Substitutions in a Minibinder Directed at a GCN5-like N-acetyltransferase

The target was a GCN5-like N-acetyltransferase from Bifidobacterium.

Target sequence: MVHLEEITKENFYQVIELKRPKEEPYVASNVLSLAEAWLYRNDGQVRPQAIYADDTLVGFTMTYDELDRPVRSLWRILIPEEYTNKGYGSQALKLILAEAREQGGLEKVELSYVPGNTMAEHVYEQVGFRANGRIDDGEVVMEYTL

Starting minibinder sequence: QPPKKRRWPSPEEKLAAHQEVLRFAESVYRQLLHMLATGTGGDQAQIQEDADDLGMIIKALRPKIREIEIEVALARQ

Computed backbone of the complex, before any changes:
């Protein structure tokens, strides 16, 4: 069963040791993400989470809640190569959508991908994200309306 | 300084981003240590816990930065 958990002293080093797939060089390192999340923790916008399949750490995700729009942005989602093609990314995305819907006050979840990353595009579309016509720093923006 | 969505097309940009965050983290860490040394800034037990957490993060950042420095050196060959 896939579930999302907080980052703790107990899982911190395991999370930073997760290997980025070689096809995704654009993703920030996990240690950078966790450092930023800690440094800005009092702003209430950045939320890092570990992705577990049962008791196995299988990935990392981080969202960012915008101040100016009722939008949660998915900034990081990392599934190590040895765990790809098992539906873990899709299941984590669905959990993020469920959390956003249950919170209330949010209208959309947004994410983006580098043009040419057809695997990411396909996964996002299958979950229900659709391109909205925006390009953000060279990335195609997709959204899911809550 | 607000956090940013990060994407790095080059090792140099990746290095600069990690160095910036390390510098910020070290600055905050020095402030926490000063508060502990002087007994200021509020709840000392909480400040110690924050310093321990940030110290752990800084310790993990440094080897990542060294790894990226190697990437930059290789890209310049």
């Amino acid at each position: 069963m896939v579930h999302l958990e907080e980052i703790t002293k107990e899982n911190f080093y395991q999370v930073i040791e997760l290997k980025r797939p070689k096809e995704e060089p654009y993703v920030a390192s996990n240690v950078l993400s966790l450092a930023e999340a800690w440094l800005y923790r009092n702003d209430g916008q950045v939320r890092p989470q570990a992705i577990y399949a049962d008791d196995t750490l299988v990935g990392f995700t981080m969202t960012y809640d915008e101040l100016d729009r009722p939008v949660r942005s998915l900034w990081r989602i990392l599934i190590p190569e040895e765990y790809t093609n098992k539906g873990y990314g899709s299941q984590a995305l669905k959990l993020i959508l469920a959390e956003a819907r249950e919170q209330g006050g949010l209208e959309k979840v947004e994410l983006s991908y580098v043009p040419g990353n057809t695997m990411a595009e396909h996964v996002y579309e299958q979950v229900g994200f659709r391109a909205n016509g925006r390009i953000d720093d060279g990335e195609v923006v997709m959204e899911y309306t809550l | 300084q607000p956090p940013k969505k990060r994407r790095w097309p080059s090792p140099e940009e990746k290095l600069a981003a990690h160095q910036e965050v390390l510098r910020f983290a070290e600055s905050v860490y020095r402030q926490l240590l000063h508060m502990l040394a002087t007994g200021t800034g509020g709840d000392q037990a909480q400040i110690q816990e924050d310093a321990d957490d940030l110290g752990m993060i800084i310790k993990a950042l440094r080897p990542k930065i060294r790894e990226i420095e190697i990437e930059v050196a290789l890209a310049r060959q």

All structures and changes in binding were computed by a predictive model, not measured.

The first mutant, with the starting design as the template, carried R7→Y in the binder's N-terminal loop, where the arginine had formed a salt bridge with target E139. Predicted recognition of the target was poorer. The tyrosine lay against target Y26 instead, which apparently did not repay the lost charge pair.

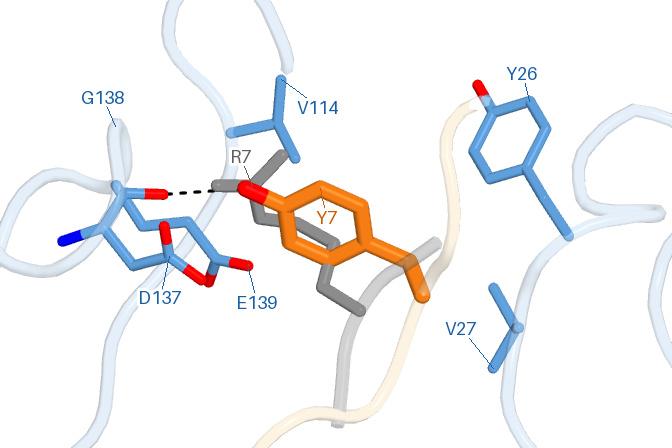
R7→Y near target Y26 and E139, with the old side chain gray, the new one orange and target residues blue. Here and below, any dashes link polar atoms that lie close in one sampled model; the text follows the consensus of the predictions, so the two can differ.

D50→K altered a residue in the binder's second helix that had rested on target W38 and paired with target R41. The substitution greatly weakened the modelled interaction. The binder could no longer be placed reliably, plausibly because a positive charge now faced the arginine.

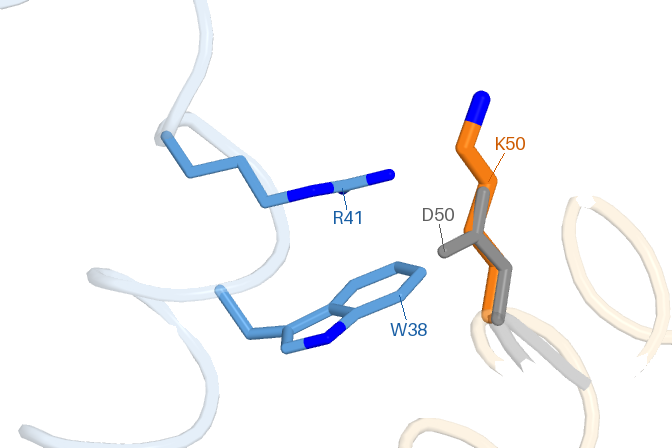
D50→K laid onto the template's pose, beside target W38 and R41.

A60→L enlarged a second-helix alanine that had touched target F12. With it installed, the design was predicted to be a far inferior binder. The leucine reached both F12 and Y13 of the target, so the contacts offered no clear explanation for the loss.

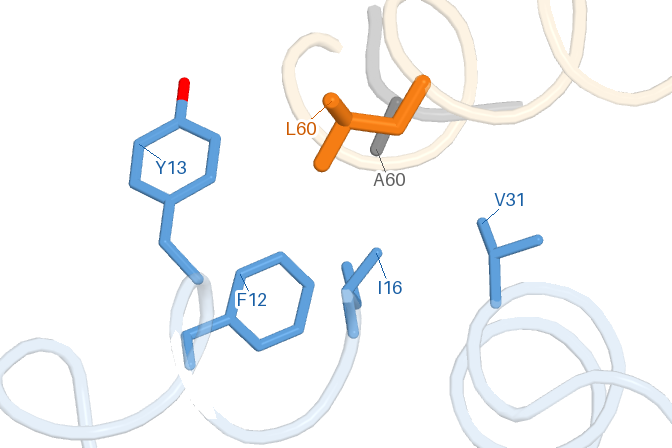
A60→L with target F12, Y13, I16 and V31.

I57→M replaced a second-helix residue seated among target F12, A35 and W38. The computed association was much weaker than in the template. Methionine kept those neighbours and added target L34, suggesting that the branched, less flexible shape of isoleucine mattered more than reach.

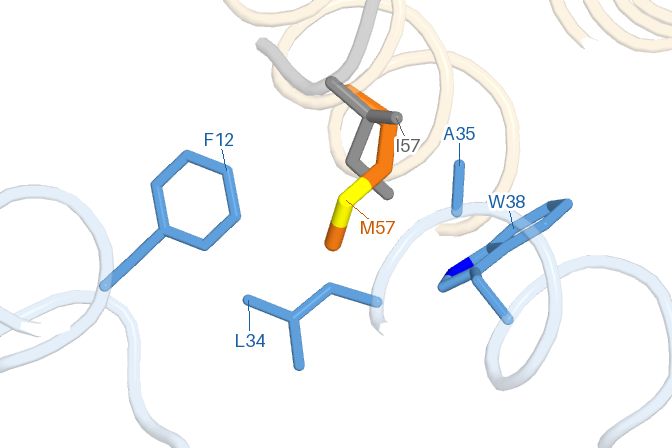
I57→M among target F12, L34, A35 and W38.

K5→F and A60→F were introduced together. The loop lysine had engaged target W75, S112 and E139, and the alanine target F12. Predicted recognition was far poorer, and no dependable binding arrangement emerged. Losing the lysine's hydrogen bond and salt bridge may have contributed, but the two substitutions could not be separated.

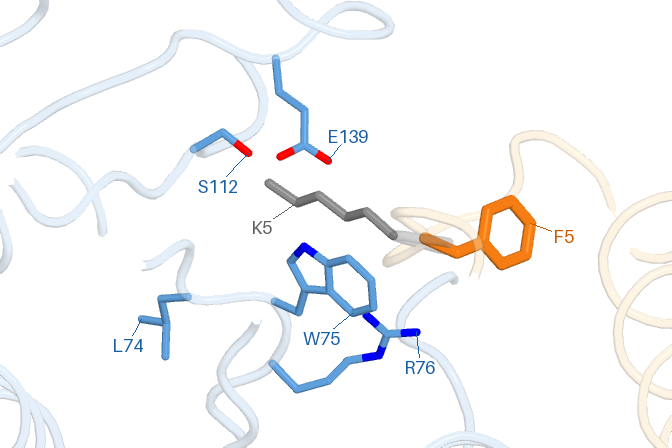
K5→F with target W75, S112 and E139.

A25→L changed a residue in the binder's first helix that had lain against target L39. It sharply weakened the predicted interaction, leaving the binder's placement uncertain. The helix probably approached the target too closely here to admit a leucine.

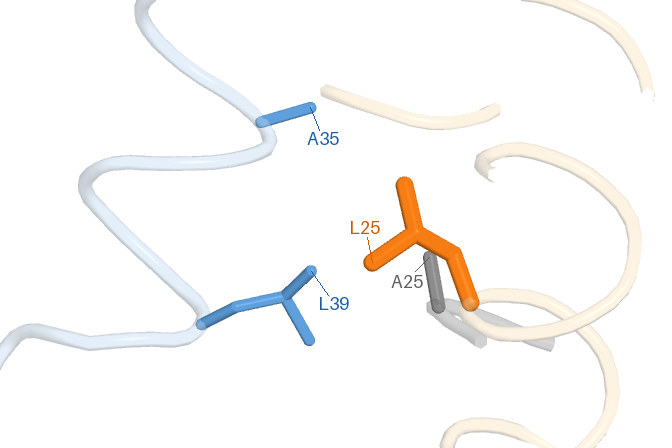
A25→L with target A35 and L39.

The next mutant combined K14→E, at a first-helix position with no steady target contact, and A60→Y, beside target F12. It was predicted to be a roughly equivalent binder and was not carried forward. The glutamate paired with target R20 and touched target Y26, while the tyrosine met target Y13 and I16. A gain at one site may have offset a loss at the other, although evidently a large residue at binder position 60 could be accommodated.

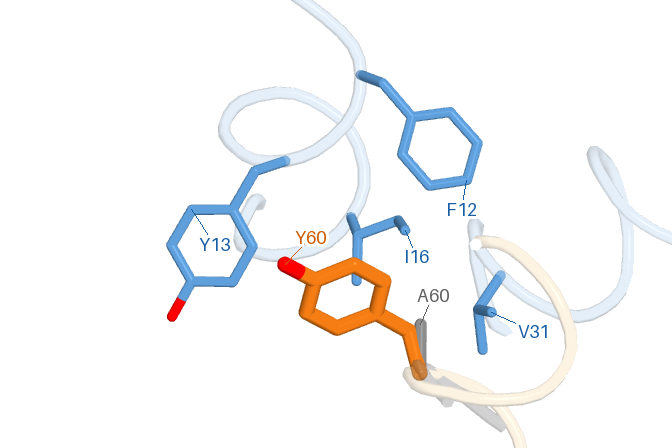
A60→Y with target F12, Y13 and I16.

L61→W replaced a second-helix leucine that had touched target V31. The modelled association was much weaker than in the template. Tryptophan spread over target V31, L32 and A35, but binder A25 and V28 both lost target L39. The bulky ring seemed to have displaced the neighbouring helix.

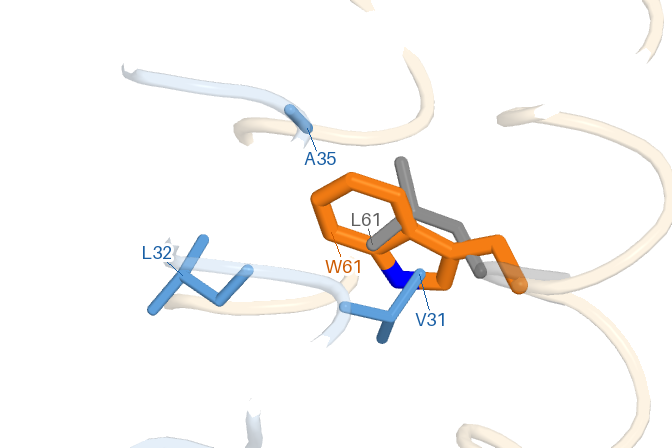
L61→W with target V31, L32 and A35.

V28→F altered a first-helix contact with target L39. In this mutant, predicted recognition was far poorer. The phenylalanine leaned on target W38 instead, perhaps because it could not fit the space that the valine had occupied.

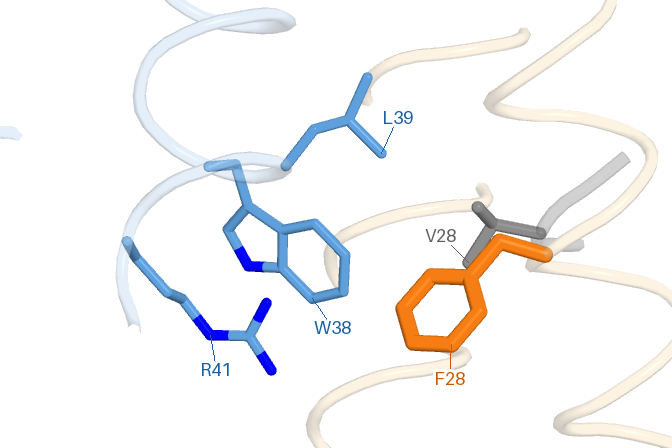
V28→F with target W38, L39 and R41.

R6→K and V28→M changed a loop arginine that had paired with target E36 and the same valine beside target L39. Together they greatly weakened the computed interaction. The lysine engaged target A28, W75, R76, S112 and E139, and the methionine touched target W38 and L39, while binder A25 lost its contact with that leucine. Crowding at binder position 28 would agree with the phenylalanine result, but the rearranged loop could also have been responsible.

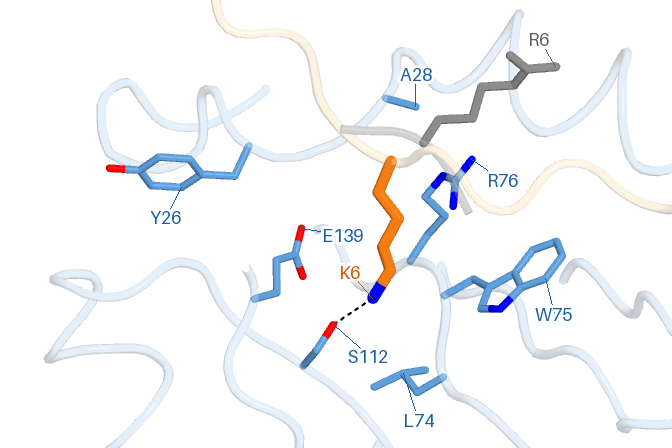
R6→K with target A28, W75, R76, S112 and E139.

K14→L replaced the first-helix lysine that had lacked a steady partner. With it installed, the design was predicted to be a superior binder, and it became the template. The leucine settled against target Y26, and covering that ring with a nonpolar side chain probably supplied the gain. The loop also adjusted: binder K5 gained polar contacts with target R76 and D137, binder R6 exchanged target E36 for S112, and binder W8 left target L32.

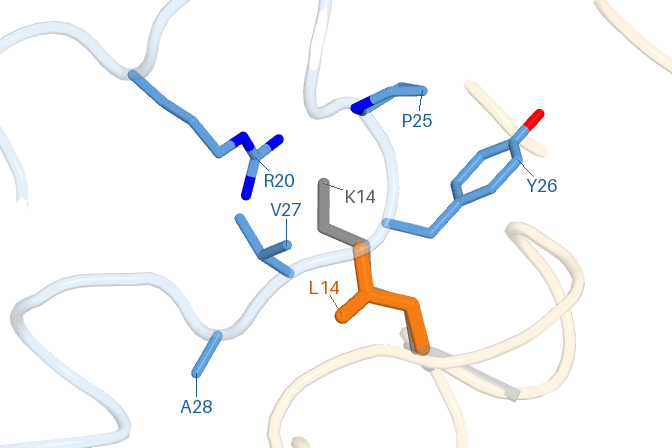
K14→L with target R20, P25 and Y26.

H18→E and K64→L were then combined. The histidine had hydrogen-bonded to target S29 and touched target L32, and the lysine had rested on target S29 and V31. The predicted association was much weaker than in the new template. The glutamate retained only target L32 and the leucine only target V31. Their shared release of target S29 was a plausible cause, though neither substitution was tested alone.

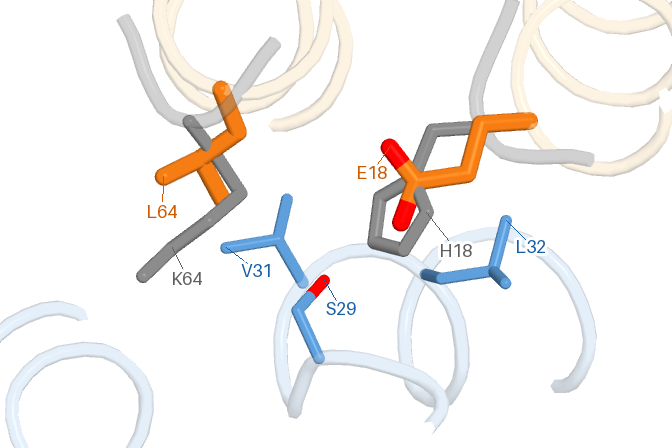
H18→E and K64→L with target S29, V31 and L32.

R6→V was paired with L32→W in the binder's first helix. The arginine had contacted target W75 and S112, whereas binder L32 had only grazed target W38. Predicted recognition was far poorer, and the complex could not be modelled with confidence. Lost loop contacts, added bulk on the helix or both might have accounted for this.

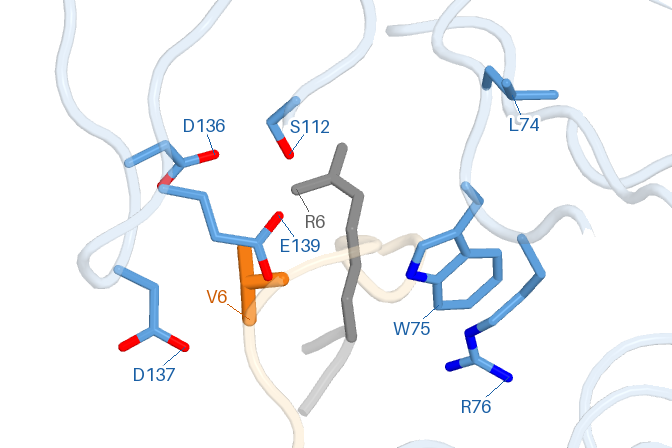
R6→V laid onto the template's pose, near target W75, S112 and E139.

I57→R changed the isoleucine lodged among target F12, A35 and W38. It severely weakened the predicted interaction, and no reliable placement was found. A long, charged side chain was presumably costly to bury in this hydrophobic patch, where even methionine had fared badly.

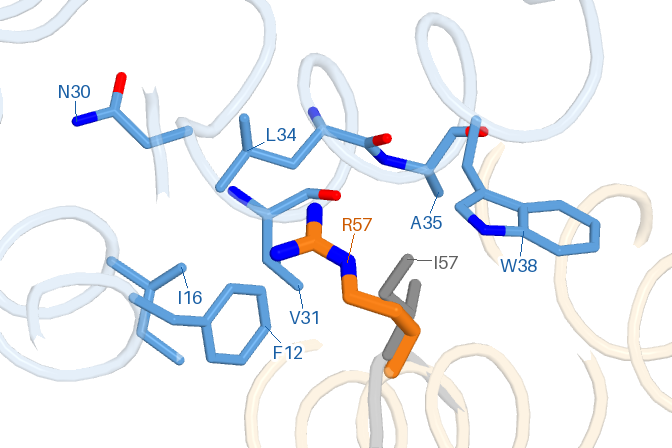
I57→R laid onto the template's pose, among target F12, A35 and W38.

P2→I and S10→N both lay in the binder's loop. The proline had touched target Y40, Y64 and W75, and the serine had just brushed target Y26. With both installed, the design was predicted to be a superior binder and became the template. The isoleucine kept the proline's partners, added target E36 and formed a backbone hydrogen bond to target Y64, while the asparagine remained peripheral. The backbone NH that proline lacks may have helped to anchor the loop, although neither substitution was isolated.

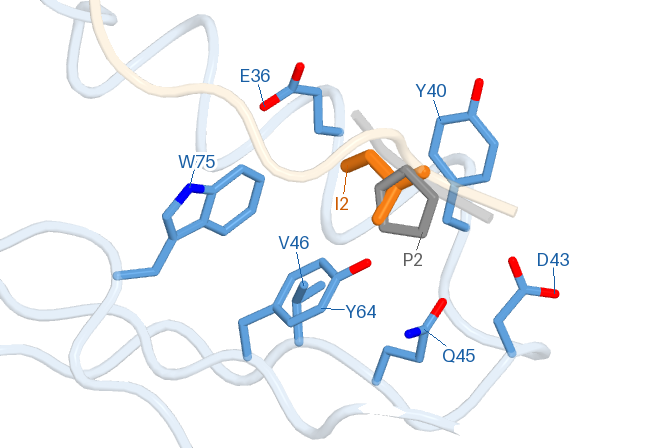
P2→I with target E36, Y40, Y64 and W75.

K4→F was combined with A60→Y. The lysine had lain against target Y64 and W75, with a salt bridge to target E66 and a hydrogen bond to target S73; the alanine had touched target F12. The computed association was weaker than in the template. Phenylalanine touched target E36, Y40, V46, Y64 and W75 but made neither polar bond. The tyrosine covered target F12, Y13 and I16, while binder M56 lost target K9 and Y13. Either trade could have been unfavorable.

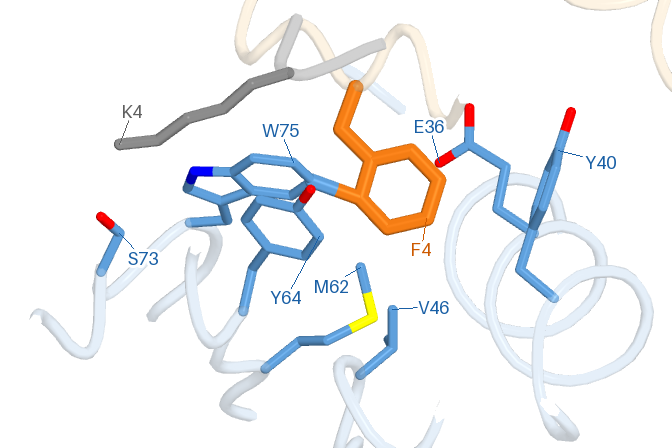
K4→F with target Y40, V46, Y64, S73 and W75.

L61→Y replaced a leucine that now touched target V31 and A35. In this mutant, predicted recognition was far poorer. The tyrosine kept only target V31, and the binder's loop lost hydrogen bonds to target A28 and D137. As with tryptophan, a large aromatic ring appeared ill suited to the site.

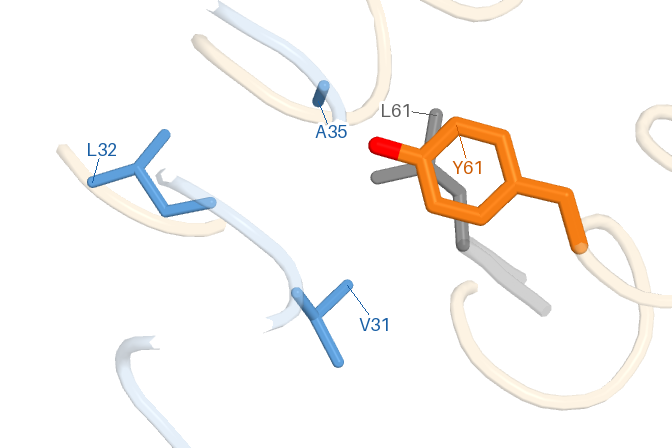
L61→Y with target V31, L32 and A35.

L54→F and K64→R altered the second helix, where the leucine had met target W38 and the lysine target S29 and V31. The pair greatly weakened the modelled interaction. Both new residues kept these partners and the phenylalanine added target L39, but binder D50 came away from target W38. Crowding around that tryptophan was possible, though the arginine's part remained unknown.

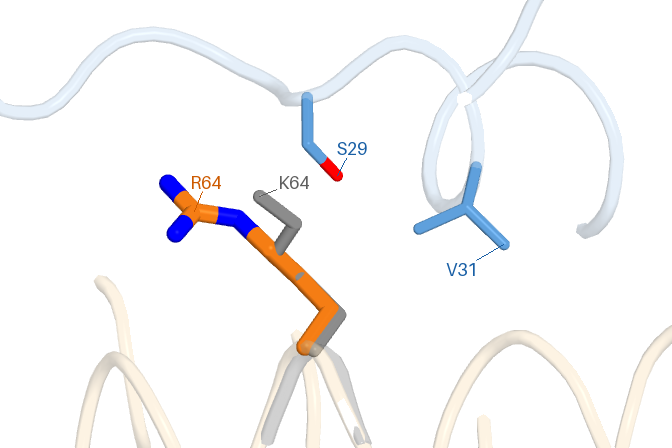
K64→R with target S29 and V31.

A25→Q and D50→H changed the alanine beside target L39 and the aspartate that had engaged target W38 and R41. The predicted association was much weaker than in the template. The glutamine hydrogen-bonded to the backbone of target A35, and binder V28 shifted from target L39 to W38. The histidine kept target W38 but lacked the salt bridge. Both changes echoed earlier losses at these positions, so each may have contributed.

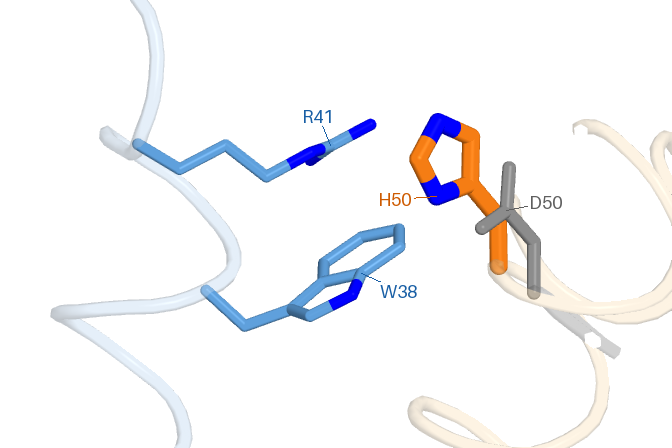
D50→H with target W38 and R41.

The best design overall carried P2→I, S10→N and K14→L. It was predicted to bind far better than the starting design, and its interface was modelled with confidence.

Final sequence: QIPKKRRWPNPEELLAAHQEVLRFAESVYRQLLHMLATGTGGDQAQIQEDADDLGMIIKALRPKIREIEIEVALARQ

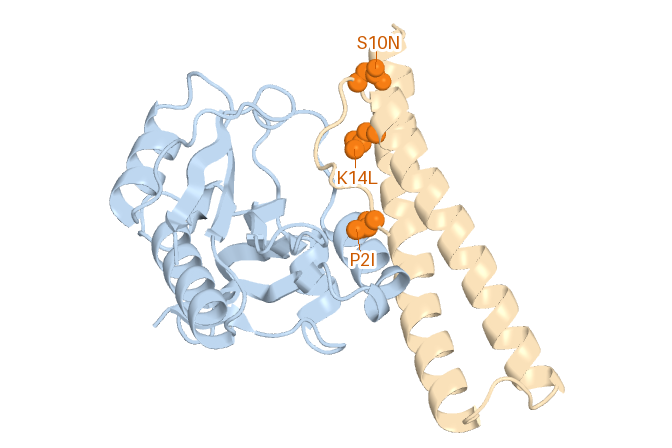
The final complex, with the target pale blue, the binder pale orange and the side chains that differ from the start as orange spheres.

Taken together, the predictions favored two helices fitted closely to the target's hydrophobic surface, with nonpolar side chains of modest size at the tightest points. Binder A25 and V28 joined F24 against target L39, binder L54 and I57 met target W38, and binder L61 met target V31 and A35. Every mutant with a bulkier or longer residue at binder position 25, 28, 54, 57 or 61 fared much worse, even when it gained contacts, and alanine remained the safest choice at position 60. Around this core, the predictions favored an acidic residue at binder position 50 facing target R41 and, on the evidence of paired substitutions only, keeping binder H18 and K64 beside target S29.

The predicted gains lay outside that core, in a leucine at binder position 14 against target Y26 and, less certainly, an isoleucine at position 2 with its backbone bonded to target Y64. In the loop, the predictions favored keeping basic residues, most clearly binder R7 opposite target D137 and E139, and possibly binder K4 opposite target E66. They argued against trading these salt bridges for aromatic contacts, burying a charge at binder position 57 or adding bulk where the helices already fitted.